Student: What is the target?

Tutor: Stress-induced-phosphoprotein 1, an animal co-chaperone that links Hsp70 and Hsp90. The sequence here may be just part of it.

Student: The target reads: MRAYVDPAKSLEEKELGNACFKEGKFPDAVKHYDEAIKRNPDDAKIYSNRAACYQKLLEFSLALKDCEEAIKLDPTFVKAHVRKGHALLAMKDTIRAGTAFEKALELDPQSVDARTGLQRCMRQDDPEARRKAALHDPEVQAILRDPTMQLILQQMQTHPEALRDHLQNPAIATKIQKLIECGFISLR

The starting minibinder reads: MSKSERLEKEAKKLHREFLGKLAELLSKYIDLLEENKFKEAKKEVDKEVLKEFSEELNSKELLEAVRQRIIVLAMAVKEIQNGEKKIEIVV

Predicted structure:
């Protein structure tokens, strides 16, 4: 194994893989990344690049394995955590995906991809169908008919910053959370 | 009151109590996020979820789901306050 380590050859193959990736030749890119890993098995970025290829090939289990190797080599590699989250989402493992996106946010709180990914972990539903079902619930009907709640909902449509103040009132916050759960309120 | 009606009333009461605890934790987490201290806020939410829900939720998976719901909602509230998100209300 160490007799085949060659950092210069590894970099050359990594760049060839990147070129193939940009051209959409993902199986060819994987072959170049395979060789790059052989020549430098400790470069976390090569595993992350091969994971991106596997994602394009819809090989999400292989992508996840590479993300985990990249993270093992560099636990602070934000992109690897984000890719892990996306692979797990594709495999319908929403809780583990959320954990990966949270780790990415700890490392880079400004990561839009990690924030969006975490939010996707919570929203796998048909809100129109949920609203229709909820209209048969007398509790939901009472909330929607409550004049105080109607004023609050009108206020939040034009002054969305008021949401935080209302969440500090337990009785109102409970009703708001019920409406979010049922699909009548969406935070977009 | 029938047995079925009593069970339904009790279940709705427990669900409202759960939502109330969630709202209180959400408020605390939003306050921490305004200081741009995501790692510290996440650590505090982790502690509070264990404190408030560990007896009611006997599953690590369910506790993790509650914690993630709080984080997602708090981030959305902060984004709304910053003008980065909107509230859509469908009645």

Where do they meet?

Tutor: The binder's three helices lie across a mostly helical site, including target residues Ile95 to Met122 and Leu153 to Glu181. Its terminal strand pairs with the target's strand around Ser186. All structures and binding outcomes here are computed from models, not measured. Each mutant changes the binder and is compared with the reference, the best design so far.

Student: What happens to binding if we go with Arg67→Glu/Val72→Met?

Tutor: It is predicted to weaken. Arg67 forms a salt bridge with target Glu102, and Val72 rests against target Leu118, Gln119 and Met122. The mutant has no reliable placement, so charge repulsion from glutamate and crowding from methionine are only inferences. The starting design remains the reference.

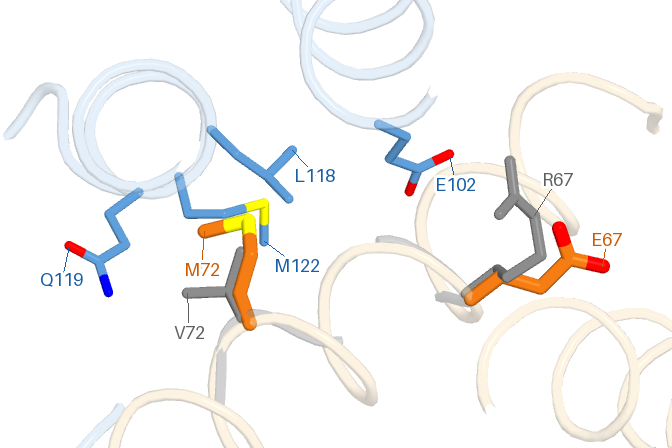
Arg67→Glu/Val72→Met laid onto the earlier pose near target Glu102, Leu118, Gln119 and Met122, with old side chains gray, new ones orange and target residues blue. Here and below, any dashes link polar atoms that lie close in one sampled model; only those that persist from model to model count as bonds in the text.

Student: How would His15→Gln/Ile30→Ser change the interaction with the target?

Tutor: It would strengthen it greatly, by prediction. In the first helix, His15 hydrogen-bonds to target Glu181, whereas Gln15 bonds to and lies against target Gln177. Amides pair well because each can donate and accept. Ser30 largely gives up isoleucine's contact with target Arg164, and binder Glu34 loses its salt bridge there, so the contacts explain the gain only partly. Neither replacement can be credited alone, and both enter the reference.

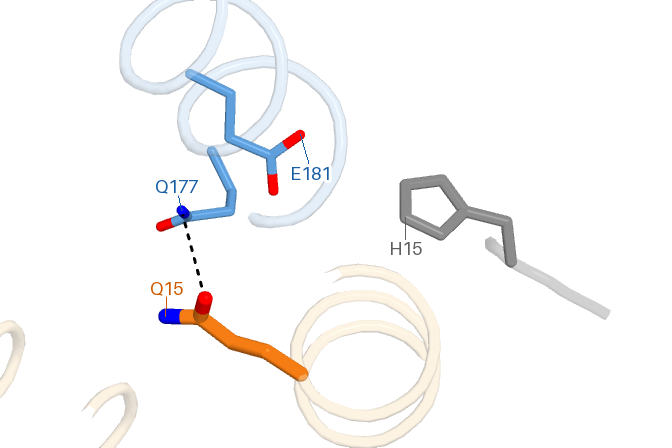
His15→Gln with target Gln177 and Glu181, the old binder laid onto the new pose.

Student: Would the Gly20→Trp/Lys42→Gln mutant bind less well than the reference?

Tutor: Yes, much less well in the model. Gly20 only grazes the target, while Trp20 leans on target Pro170. In the second helix, Lys42's salt bridge to target Glu106 gives way to neutral hydrogen bonds with Glu102 and Glu106. That acidic patch may prefer a positive charge, or tryptophan may be too bulky.

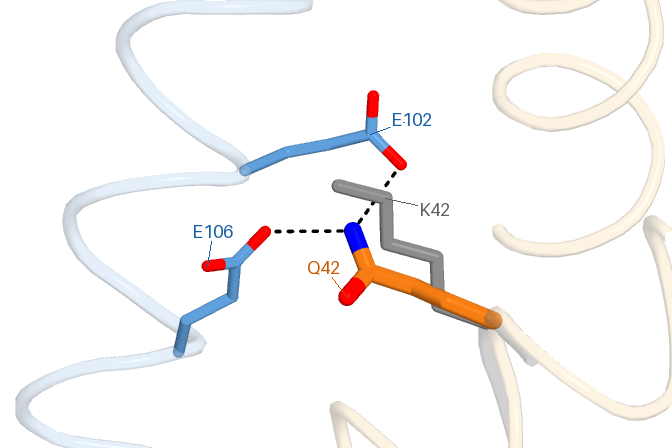
Lys42→Gln beside target Glu102 and Glu106.

Student: What's the likely effect of Gln68→Thr/Ile87→Asn?

Tutor: Likely a large loss in predicted binding, with no dependable pose. Gln68 reaches from the third helix to hydrogen-bond with target Thr99 and the Ile95 backbone. Ile87, on the strand, nestles among target Met156, Pro160, Leu163 and Leu187. Threonine may be too short for the first role, and asparagine too polar for the second.

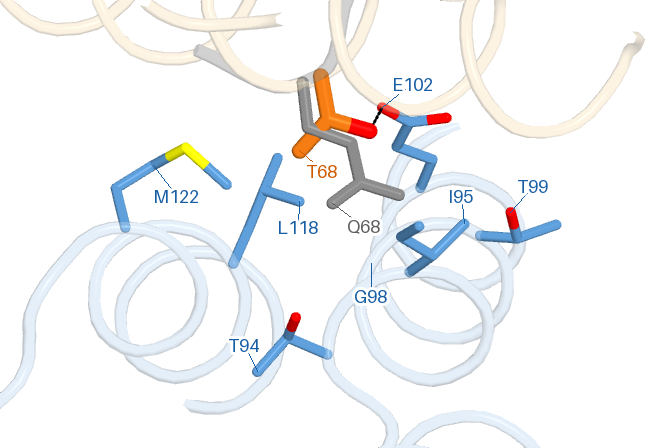
Gln68→Thr with target Ile95, Gly98, Thr99, Glu102 and Leu118.

Student: Would Gln15→Asp/Ser27→Thr hurt the binder's grip?

Tutor: Yes, it is expected to weaken binding sharply. Asp15 keeps the hydrogen bond to target Gln177 but no longer lies against it. Ser27 hydrogen-bonds to target Arg164 and Gln168, whereas Thr27 merely touches Arg164. Its added methyl may turn the hydroxyl away from those partners.

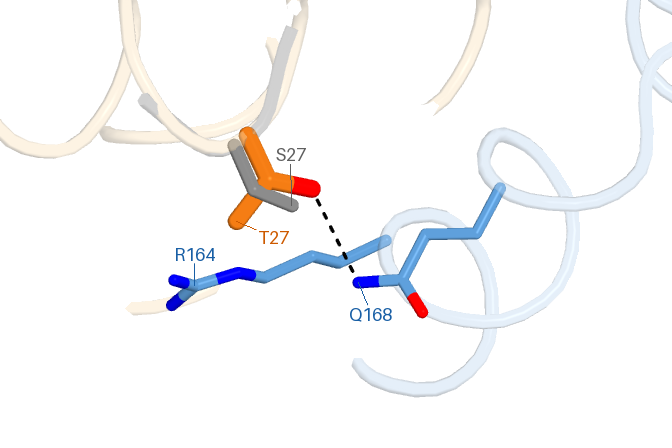
Ser27→Thr beside target Arg164 and Gln168.

Student: What happens with Ala23→Trp/Lys39→His?

Tutor: Predicted binding gets much weaker. Ala23 touches target Pro170, and Trp23 spreads onto Leu167 and Gln168 too, but binder Ser27 loses its bond to Gln168. Either side chain at 39 only brushes target Glu106. Perhaps the large ring disturbs how the first helix sits.

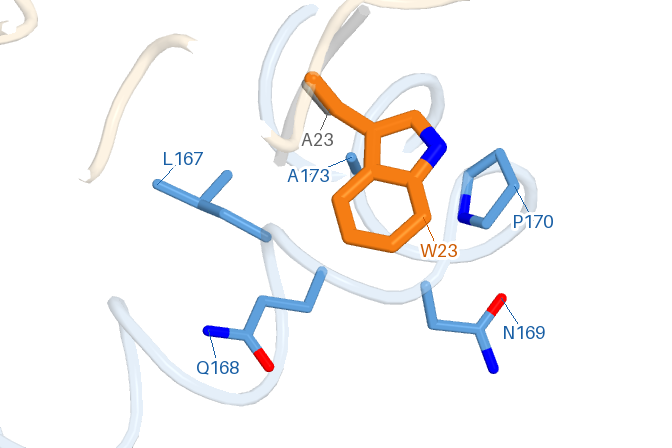
Ala23→Trp with target Leu167, Gln168 and Pro170.

Student: How would Ile80→Lys/Val90→Ile change the interaction?

Tutor: The model has it weakening considerably. Ile80, late in the third helix, covers target Pro160 and Leu187, while Lys80 finds no lasting partner. Ile90 keeps valine's contact with target Arg131 and its backbone bond to Phe184. Suspicion therefore falls on lysine, whose charge suits a hydrophobic patch poorly.

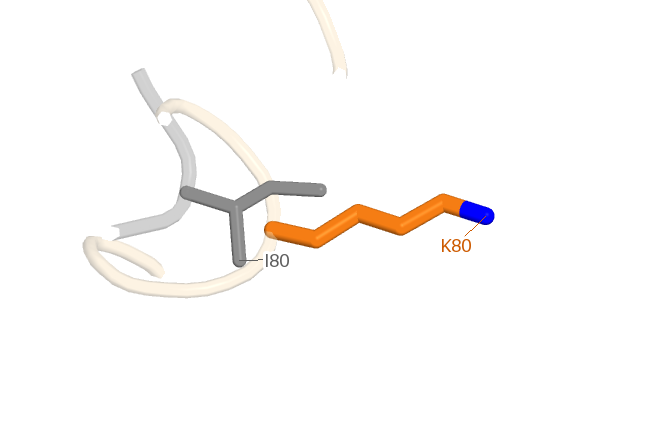
Ile80→Lys, the old binder laid onto the new pose, with no target residue near enough to draw.

Student: Would Asp31→Pro/Glu88→His bind less well than the reference?

Tutor: Yes, far less well, as computed. Pro31 drops aspartate's salt bridge with target Arg164 and, lacking a backbone NH, may distort the first helix. Nearby, binder Ser27 loses its hydrogen bonds to the target. His88 preserves the backbone pairing with target Ser186 and adds a hydrogen bond to Arg188, so the visible damage is mostly around 31.

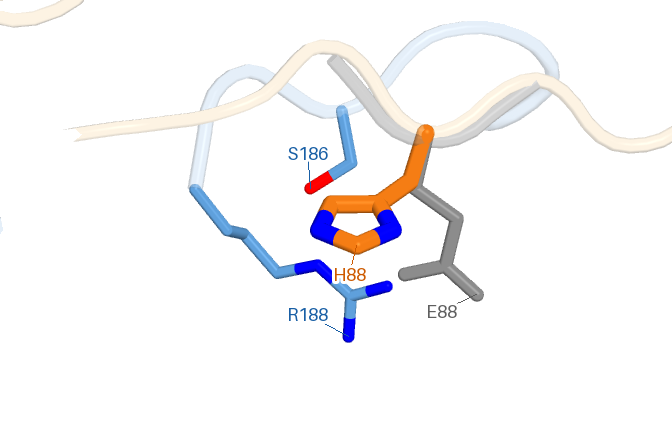
Glu88→His beside target Ser186 and Arg188.

Student: What's the likely effect of Gln68→Ser/Met75→His?

Tutor: Likely a steep fall in predicted binding, and the mutant's position is uncertain. Serine, like threonine, may not reach Gln68's partners around target Thr99. Met75 lies along target Arg115 and Leu118, where a rigid, polar ring may fit less well than a flexible, oily chain.

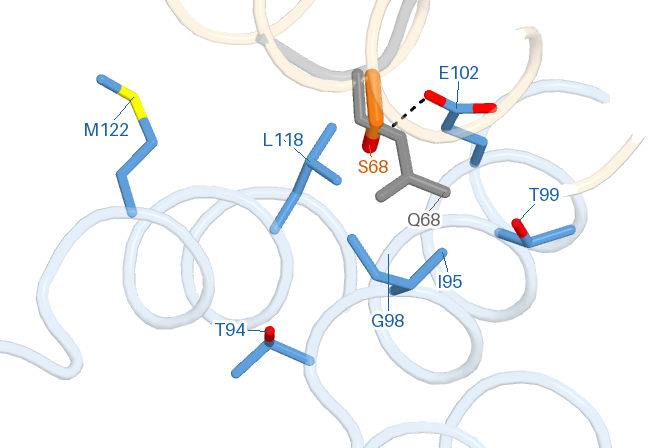
Gln68→Ser with target Ile95, Gly98, Thr99, Glu102 and Leu118.

Student: Would Lys12→Gln/Gln68→His hurt the grip?

Tutor: No, it is predicted to improve it. Lys12 sits near the like charge of target Arg130, whereas neutral Gln12 rests on target Glu181. His68 gives up the bond to the target's Ile95 backbone, but hydrogen-bonds with Glu102 and with both the side chain and backbone of Thr99. Its ring also contacts target Ile95, Gly98 and Leu118. Histidine seems to offer the reach that serine and threonine lack, though relief of repulsion at 12 may matter too. Both replacements join the reference.

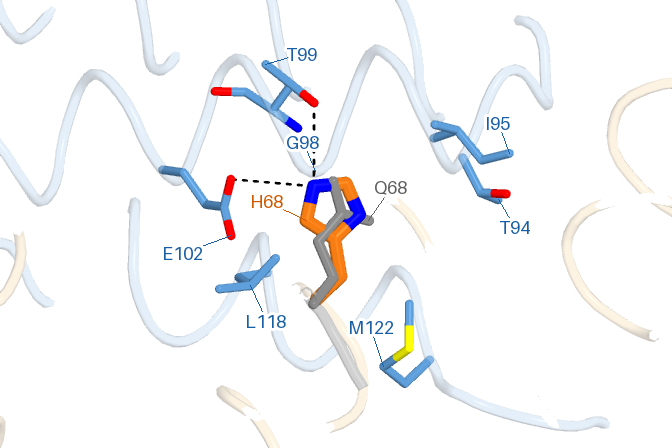
Gln68→His with target Ile95, Gly98, Thr99, Glu102 and Leu118.

Student: What happens if we go with Asp31→Leu/Phe38→His?

Tutor: Modelled binding drops sharply. Leucine, like proline, forfeits the salt bridge to target Arg164. Phe38 lies across target Glu102, Leu105 and Glu106, while His38 exchanges Glu102 for Pro109 and offers Leu105 a less hydrophobic face. Either change could contribute.

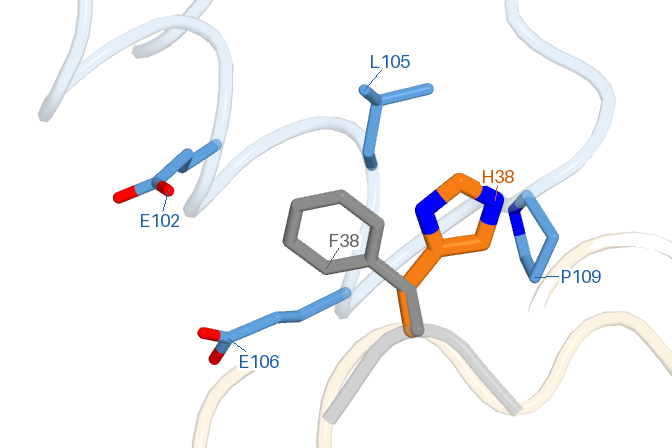
Phe38→His with target Glu102, Leu105, Glu106 and Pro109.

Student: How would Lys21→Phe/Ile71→Val change the interaction?

Tutor: It would weaken it a great deal, the prediction says. Position 21 has no stable target contact either way, and both Ile71 and Val71 only skim target Glu102 and Leu118. Elsewhere, binder Ser27 switches from target Gln168 to Arg164. The contacts don't explain so large a loss.

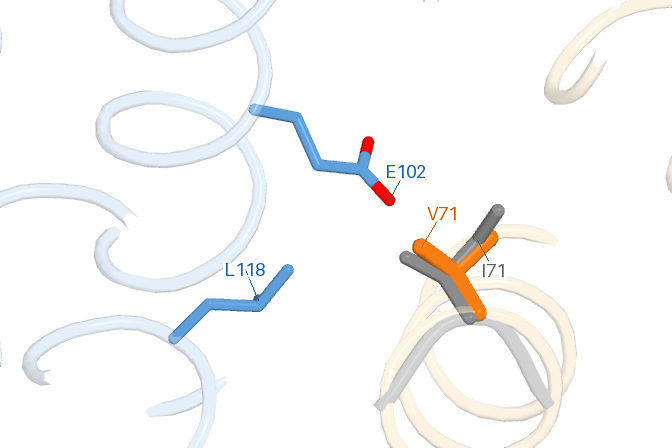
Ile71→Val near target Glu102 and Leu118.

Student: Would Leu19→Trp/Met75→Phe bind less well than the reference?

Tutor: Yes, much less well by prediction. Leu19 touches target Gln177, and Trp19 adds Leu167 and Ala173. Phe75 keeps target Arg115 but trades Leu118 for Leu105, while binder Lys78 comes close to Arg115's like charge. As with histidine, a ring at 75 may fit worse than methionine, though tryptophan's bulk could also matter.

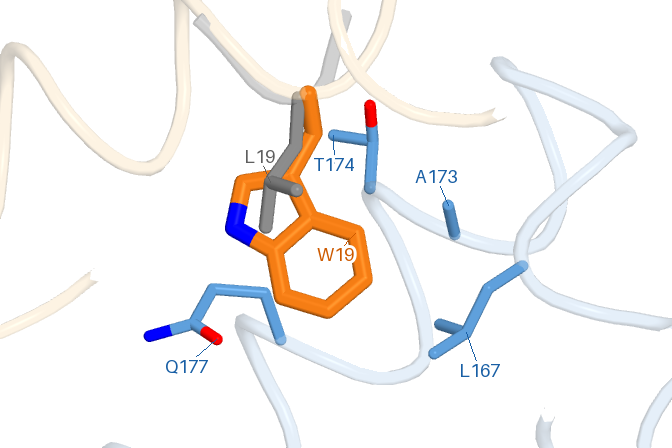
Leu19→Trp with target Leu167, Ala173, Thr174 and Gln177.

Student: What's the likely effect of Arg67→Val/Ile89→Tyr?

Tutor: Likely a large loss in computed binding. Val67 cannot make arginine's salt bridge to target Glu102, and binder Lys42 loses its bridge to target Glu106. Tyr89 keeps isoleucine's contacts with target Leu153 and Gln157 and adds Leu144 and Phe184. The wider contact apparently fails to offset the lost charge pairs, or itself strains the fit.

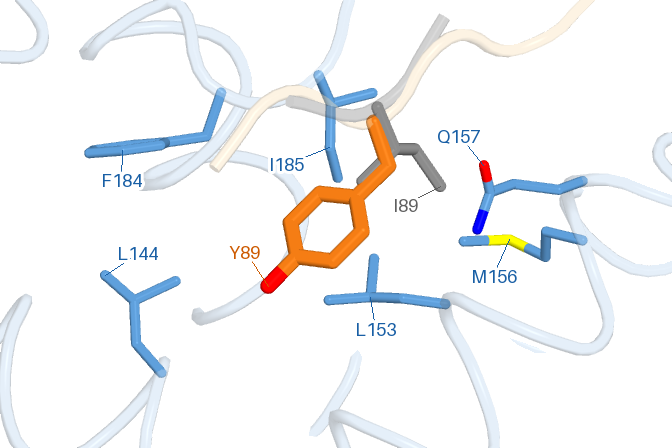
Ile89→Tyr with target Leu144, Leu153, Gln157 and Phe184.

Student: Would Gln12→Leu/Val90→Pro hurt the grip?

Tutor: Yes, badly, according to the model. Leu12 still touches target Glu181, though with a nonpolar side chain. Pro90 rests on target Phe184 but loses valine's contact with Arg131 and its backbone bond to Phe184. Proline has no NH to donate, so the strand's end probably loosens.

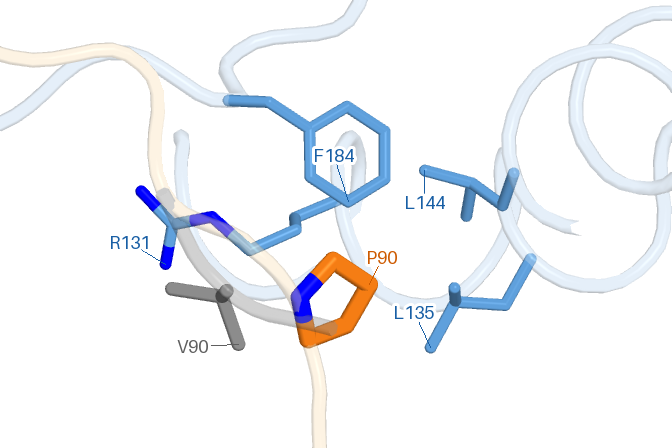
Val90→Pro with target Arg131, Leu135, Leu144 and Phe184.

Student: What happens with Glu8→Met/Ile87→Thr?

Tutor: Predicted binding gets far weaker. Glu8 hydrogen-bonds to target Thr94 and touches Ile95, whereas Met8 contacts Met122 instead. Thr87 hardly reaches the hydrophobic pocket that isoleucine fills, and binder Ile80 loses touch with target Leu187. Together with the asparagine mutant, this suggests the pocket wants a nonpolar occupant.

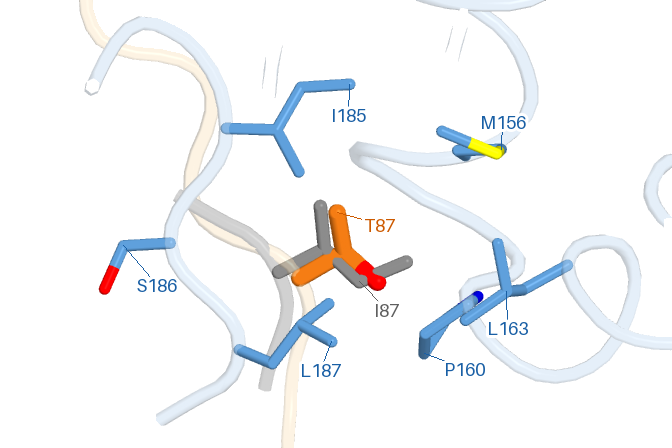
Ile87→Thr with target Met156, Pro160, Leu163 and Leu187.

Student: Which design is best overall?

Tutor: The one carrying Lys12→Gln/His15→Gln/Ile30→Ser/Gln68→His. It is predicted to bind far better than the start, with a confidently modelled interface.

Its sequence is: MSKSERLEKEAQKLQREFLGKLAELLSKYSDLLEENKFKEAKKEVDKEVLKEFSEELNSKELLEAVRHRIIVLAMAVKEIQNGEKKIEIVV

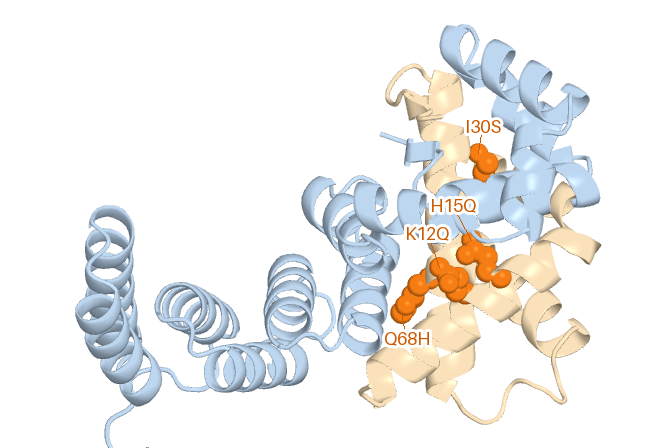
The final complex, with the target pale blue, the binder pale orange and side chains that differ from the start as orange spheres.

Student: So what does this target want from a binder?

Tutor: Every mutant pairs two replacements, so individual preferences are inferences. The predictions favor a hydrophobic center, with binder Val72 and Met75 against target Leu118, and Ile80 and Ile87 against target Pro160 and Leu187. Binder Phe38 covers target Leu105, and positions 88 and 90 need backbones able to pair with target Ser186 and Phe184.

Around that, they favor matched charges: binder Arg67 and Lys42 facing target Glu102 and Glu106, and binder Asp31 facing target Arg164. Position 68 suits a polar side chain with reach, histidine being the best tried. Along the first helix, they favor glutamines at 12 and 15 and serines at 27 and 30.

They argue against short side chains at 68, polar ones at 80 and 87, proline at 31 or 90, and rings at 75. Large aromatics at 19, 20, 23 and 89 are also suspect: each touches more of the target, yet each belongs to a mutant predicted to bind much worse.